The target was a thioesterase domain-containing protein.

Target sequence: MSTNASAERSETFTWMDPAIALEQLPRLSGLDYFSGLRDGSIPPPPIASLMNFDLVDAKYGHVEFQCSPGEAHYNPLGMVHGGLACTLLDTVLGCAAHTTLEAGVGYTSIDLAVRYLRPITLRTGALRAEGSVVKAGPRVVFTEGRLSTASGELLATATSTLLIFTHQQSGPTT

Starting minibinder: MDQALRDFLDVLQDLIDFYDGQPDKIPHVIDIMIAAAGKYGVELTPQLLEDTKRRIRDEIIRRAQ

Here is the predicted structure of the unmutated complex.
Amino acid sequence: MSTNASAERSETFTWMDPAIALEQLPRLSGLDYFSGLRDGSIPPPPIASLMNFDLVDAKYGHVEFQCSPGEAHYNPLGMVHGGLACTLLDTVLGCAAHTTLEAGVGYTSIDLAVRYLRPITLRTGALRAEGSVVKAGPRVVFTEGRLSTASGELLATATSTLLIFTHQQSGPTT
Amino acid sequence: MDQALRDFLDVLQDLIDFYDGQPDKIPHVIDIMIAAAGKYGVELTPQLLEDTKRRIRDEIIRRAQ
Repeated sequence: MSTNASAERSETFTWMDPAIALEQLPRLSGLDYFSGLRDGSIPPPPIASLMNFDLVDAKYGHVEFQCSPGEAHYNPLGMVHGGLACTLLDTVLGCAAHTTLEAGVGYTSIDLAVRYLRPITLRTGALRAEGSVVKAGPRVVFTEGRLSTASGELLATATSTLLIFTHQQSGPTT
Repeated sequence: MDQALRDFLDVLQDLIDFYDGQPDKIPHVIDIMIAAAGKYGVELTPQLLEDTKRRIRDEIIRRAQ
């Protein structure tokens, strides 16, 4: 039985050693970290390569990423996996919170709630993800976000709650 | 220990402040509170659990007038 050479798909992706950014992170405020991502002085996390997303803009309490899904992100039904949307929304919500934090302050998400409004396929094209801080309390940051097409059509919404950790709860941060 | 409990109680206050006047959100707030206790390594003894649930209900409902 001969094989069909076009039946198999493959992709190659690369990432920088995650230790590079991790070593710098405790000495950077959130905004300085995103400035470093934009100017290339800090390598992005490996997940950005795997999911094909990158930072578009960051300011205090708000971030925007773009994502170009590929065939490798398909679910069994031939649509972009809902987990890609979850990963992207989790990223922008955490990043929005991160932009409000000083150097050495850690955070972790405690929940993520996603509502899917429309299916995503490769025909959808590039995606925009935006995360915003709704309220930044002393210990909890409340965030919301949206995923849209390049033209602004809404695809999904999300909310997330993040806990804030001070220097005393982290390992080496400075 | 004391610091972890203080951090947890600060989280509880932030949750109450954000959800003040939203009694339909009380189950969600309790879920987040329980998850937060886990993240800080705070043991939710039966007494602490009941005290925090009562505080969540009382504070969030009080604004309903």

All structures and binding effects described here were computed, and none was measured experimentally.

## F18N/A35L

With F18N/A35L in the starting binder, the complex was predicted to form far less readily. Binder F18, on helix 1, had rested against target V134, K135 and F142; the smaller, polar asparagine lost V134. On helix 2, L35 only grazed target I110, where alanine had fitted, and binder Y40 lost its hydrogen bond to the target I164 backbone. Either replacement could have been responsible. The starting design remained the template for the next variant.

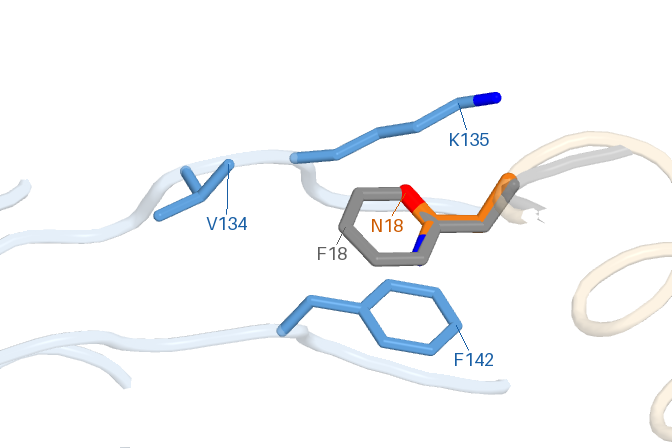
Binder F18N beside target V134, K135 and F142, with the old side chain gray, the new one orange and target residues blue. Throughout, dashed lines are the polar contacts of just the one model drawn; the discussion ignores those that don't recur across predictions.

## D14F/A36F

Relative to the template, D14F/A36F made the predicted interaction much weaker. Binder D14, on helix 1, had hydrogen-bonded to the target backbone at R139 and V140, while A36, on helix 2, lay against target L163. The variant could not be placed reliably. Phenylalanine cannot supply those hydrogen bonds and may have crowded either site.

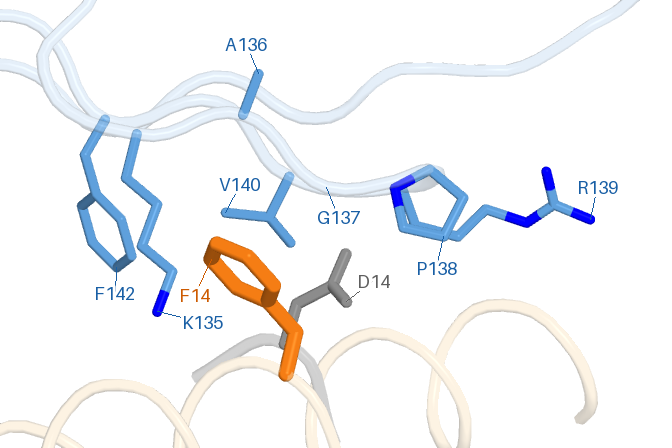
Binder D14F with target K135 through V140 and F142.

## I32L

Against the template, I32L won on predicted affinity. This helix 2 residue kept its contacts with target strand residues I110 and T161 and also reached D111, while binder Y40 settled against target L163. Because leucine and isoleucine are equal in size, the gain probably reflected a better-fitting shape. The variant became the template.

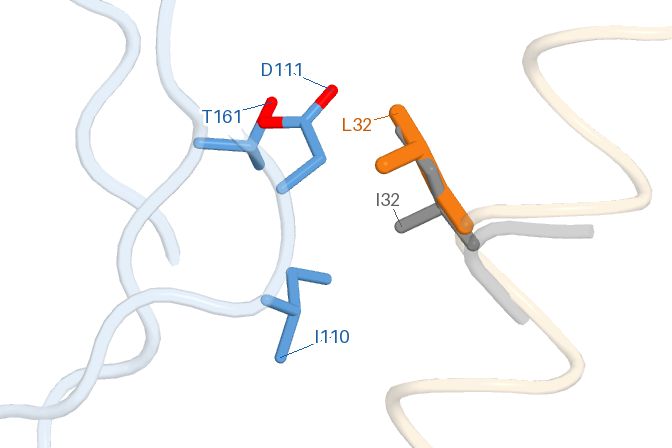
Binder I32L with target I110, D111 and T161.

## L32V/A36M

The effect of L32V/A36M was a large drop in predicted affinity. No dependable bound arrangement emerged. Valine may have been too short to span target I110, D111 and T161, and methionine too long for alanine's place beside target L163, but their effects were not separated.

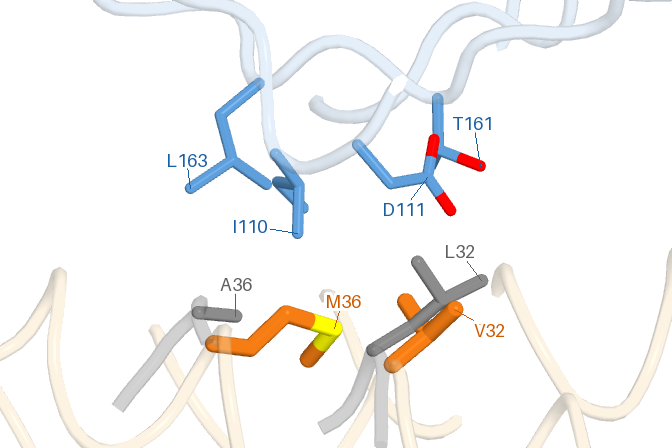
Binder L32V/A36M with target I110, D111, T161 and L163.

## D10A/F18Y

The D10A/F18Y variant showed essentially unchanged predicted binding. Binder A10, on helix 1, still touched target R139 but gave up the salt bridge. Y18 preserved the contacts with target V134, K135 and F142. Unless opposing effects cancelled, that salt bridge was dispensable and the added hydroxyl tolerated. The template was kept.

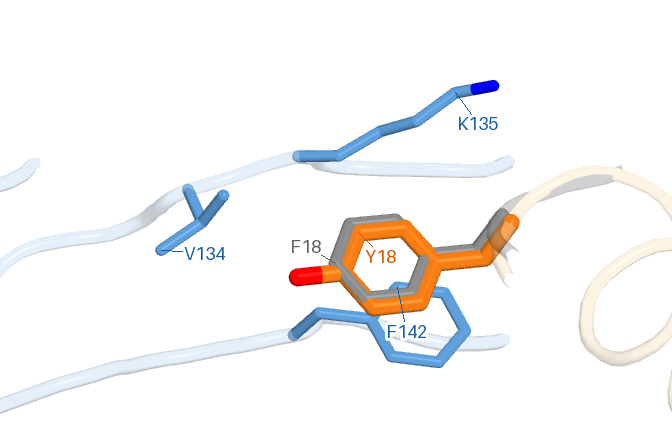
Binder F18Y with target V134, K135 and F142.

## Q3T/D14L

With Q3T/D14L, the complex was expected to form less readily than the template's. Binder position 3 lost only a marginal contact with target R139. L14 stayed against target P138, R139 and V140 but lost G137 and the backbone hydrogen bonds, and binder D10 no longer packed against R139. Removing a polar partner from the target backbone was the likelier cause.

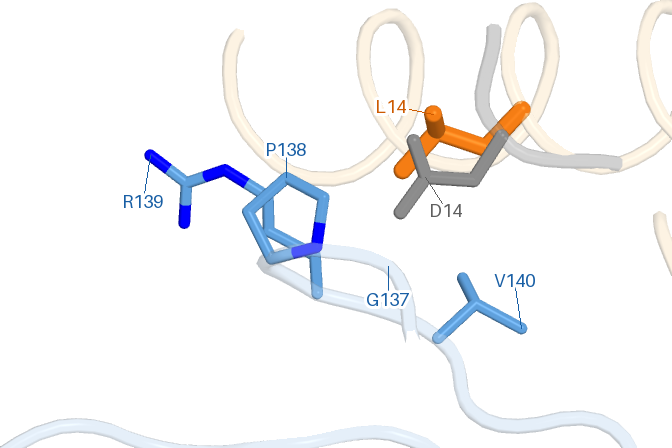
Binder D14L with target G137, P138, R139 and V140.

## D14Q/H28Y

Relative to the template, D14Q/H28Y left the modelled interaction about as strong. Glutamine retained the hydrogen bonds to the target R139 and V140 backbone, suggesting that they did not require a negative charge. On binder helix 2, Y28 hydrogen-bonded to target D111, which histidine had only brushed, and K39 reached target P172. With no net gain, neither replacement was carried forward.

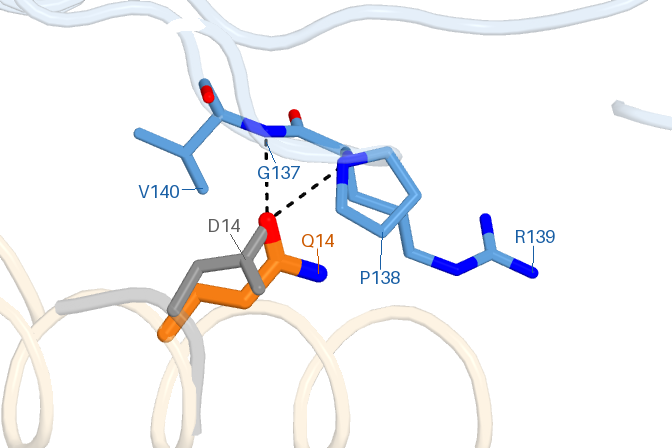
Binder D14Q with target G137, P138, R139 and V140.

## D10K/F18M

Against the template, D10K/F18M lost heavily on predicted affinity. Lysine replaced the salt bridge to target R139 with a like charge. The flexible M18 lost target V134 and reached V140 and V141, and the binder shifted. Binder D14 gained a salt bridge to target R139 but lost its hydrogen bond to the V140 backbone. The new contacts apparently did not compensate for the disturbed fit.

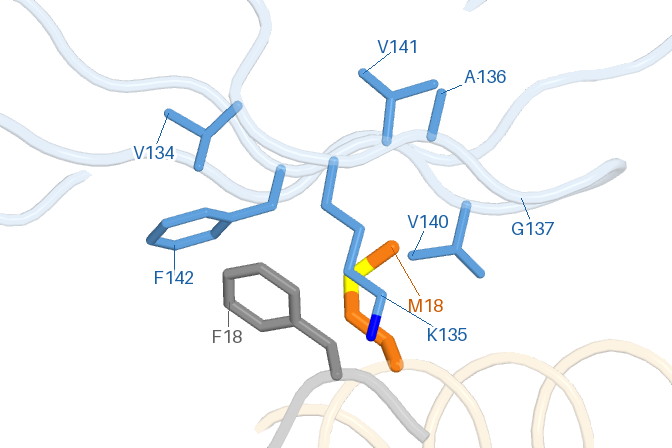
Binder F18M with target V134 through G137 and V140 through F142.

## D10V/V11A

Together, D10V/V11A raised predicted affinity. Binder V10 exchanged the salt bridge for packing against both P138 and R139 in the target loop. Its helix 1 neighbour, A11, only skimmed target R139, V140 and L163, where valine had packed. Nonpolar contact with the proline may have helped, as may reduced bulk at position 11; neither was tested alone. This variant became the template.

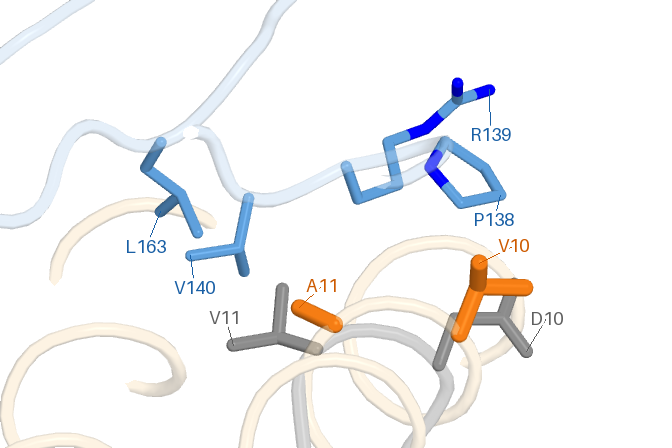
Binder D10V/V11A with target P138, R139, V140 and L163.

## V10K/Y40R

The V10K/Y40R variant showed greatly reduced predicted binding. Both replacements put positive charge near target R139, making repulsion a plausible cause. Binder K10 also lost target P138, while R40, on helix 2, lost target L163 but kept F165 and the I164 backbone hydrogen bond. Elsewhere, binder H28 lost a hydrogen bond that it made to target D111 in the template, and K39 lost target I110.

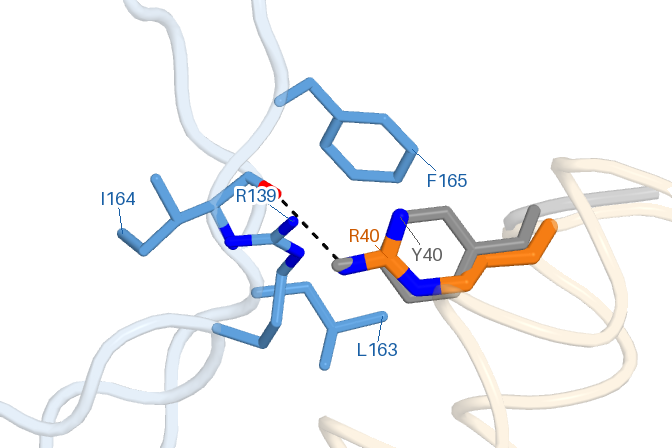
Binder Y40R with target R139, L163, I164 and F165.

## D2S/D20G

With D2S/D20G, the complex was predicted to form more readily. Both positions lay in binder loops and had no persistent target contact before or after, so contacts did not explain the result. Reduced negative charge or altered loop geometry might have contributed. Both replacements entered the template.

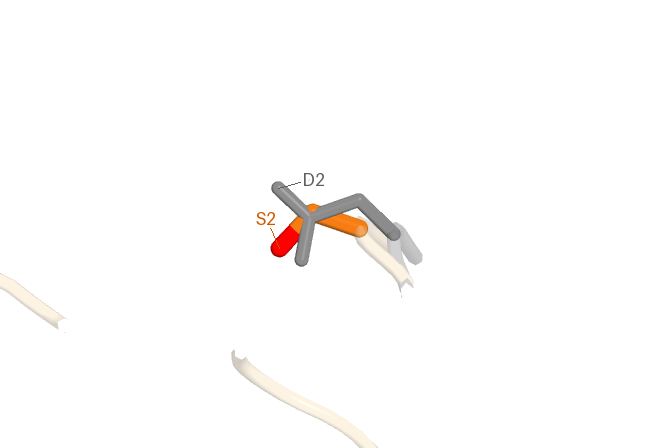
Binder D2S, with no target residue close enough to be drawn.

## F18D

Relative to the template, F18D made the computed interaction far weaker. The variant had no reliable placement on the target. As a lone replacement, it tied the loss to position 18: a short, charged side chain presumably could not cover the nonpolar surface formed by target V134, F142 and the hydrocarbon stem of K135.

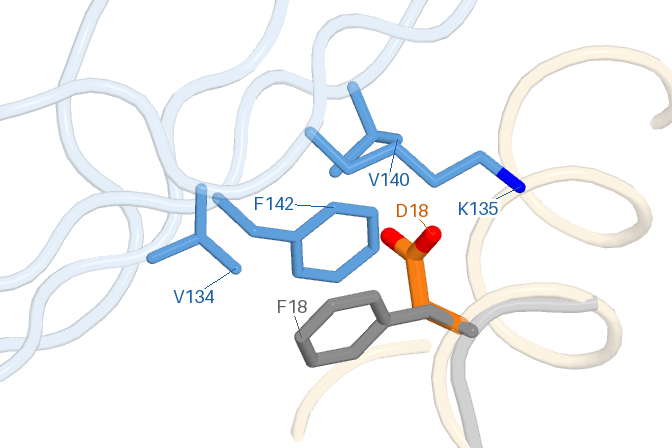
Binder F18D, laid onto the template's pose, with target V134, K135, V140 and F142.

## D14N/D17W

Against the template, D14N/D17W lost on predicted affinity. Binder N14 kept the hydrogen bonds to the target R139 and V140 backbone and added contact with P138. On the same helix, W17 found no lasting partner, whereas aspartate had lightly touched target K135. These small contact changes did not account for the decline.

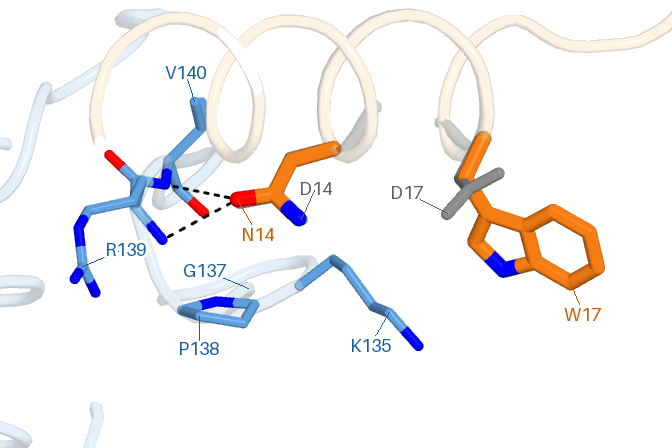
Binder D14N/D17W with target K135 and G137 through V140.

## F18G/Y40T

The F18G/Y40T replacements sharply lowered predicted affinity. Binder G18 retained only glancing contact with target K135 and F142. T40 scarcely reached target L163 and lost both F165 and the I164 backbone hydrogen bond. Binder Y19 met target F142 and D17 gained a backbone hydrogen bond with target K135, but these apparently could not substitute for the missing aromatic rings.

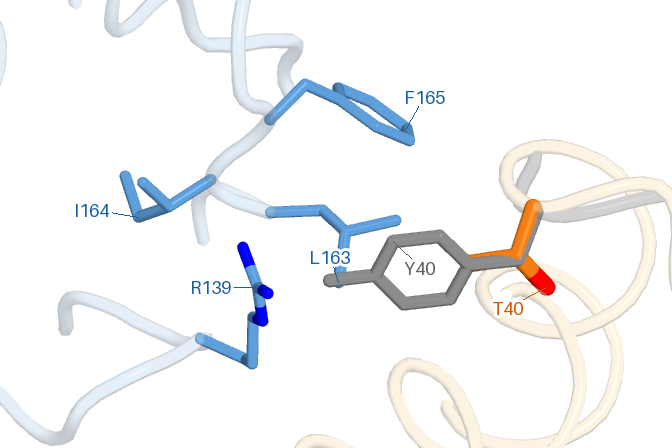
Binder Y40T with target R139, L163, I164 and F165.

## D7W/F18L

The D7W/F18L variant showed much poorer predicted binding. On binder helix 1, W7 lay against target R139 and T166 at the expense of the R139 salt bridge. L18 lost target V134, and binder L15 lost target F142. Hydrophobicity alone may have been insufficient at position 18, although the missing salt bridge could also have mattered.

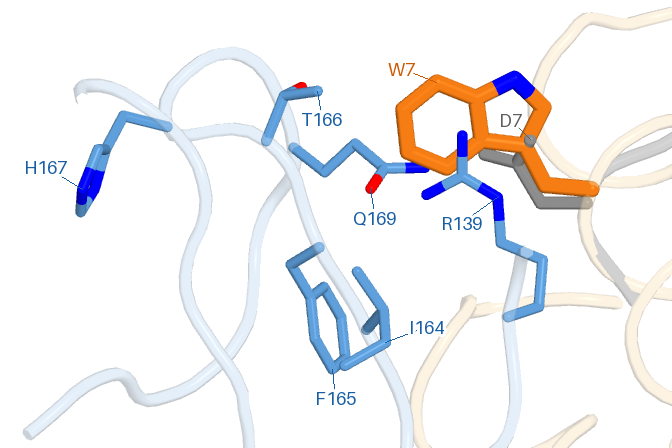
Binder D7W with target R139, I164 through H167, and Q169.

## L15W/Y40W

With L15W/Y40W, the complex was expected to form far less readily. Binder W15, on helix 1, spread beyond target V140 and F142 to I110, T161 and L163, while binder L32 lost T161 and A35 lost I110. W40 gained target R139 but dropped the I164 backbone hydrogen bond. The larger rings seemed to displace useful contacts, and the template was retained.

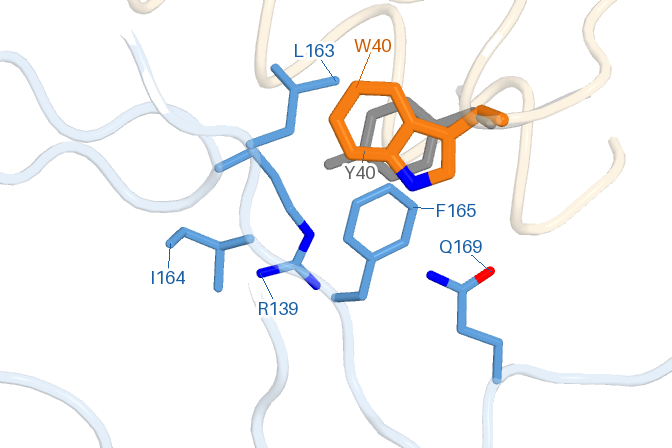
Binder Y40W with target R139, L163, I164, F165 and Q169.

## Final design and target preferences

The best design combined D2S/D10V/V11A/D20G/I32L. It was predicted to bind far better than the start, with a confidently modelled interface.

Final sequence: MSQALRDFLVALQDLIDFYGGQPDKIPHVIDLMIAAAGKYGVELTPQLLEDTKRRIRDEIIRRAQ

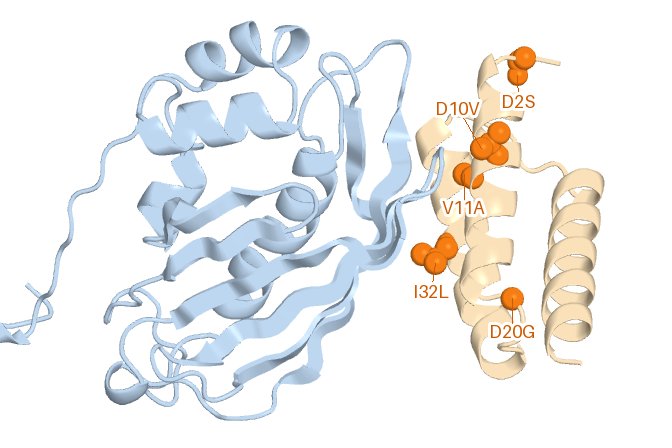
The final complex, with the target pale blue, the binder pale orange and side chains that differ from the start as orange spheres.

The predictions favored a closely fitted, largely nonpolar face against the target's strands. On binder helix 1, this meant an aromatic ring at position 18, phenylalanine or possibly tyrosine, over target V134, K135 and F142, with L15 against target V140 and F142. On helix 2, it meant L32 against target I110, D111 and T161, small residues at 35 and 36, and Y40 covering target L163 and F165 while hydrogen-bonding to the I164 backbone. Binder K39 lay along target T108, I110 and L163, and H28 hydrogen-bonded to target D111.

Around the target's R139 loop, the favored binder had a salt bridge from D7, a hydrogen-bond acceptor such as aspartate at 14, and V10 paired with A11. The predictions disfavored variants that removed the ring at 18, made position 14 nonpolar, placed positive charge near target R139, or added bulk at 15, 35 or 36. Apart from I32L and F18D, this evidence came from paired replacements, so individual contributions remained inferences.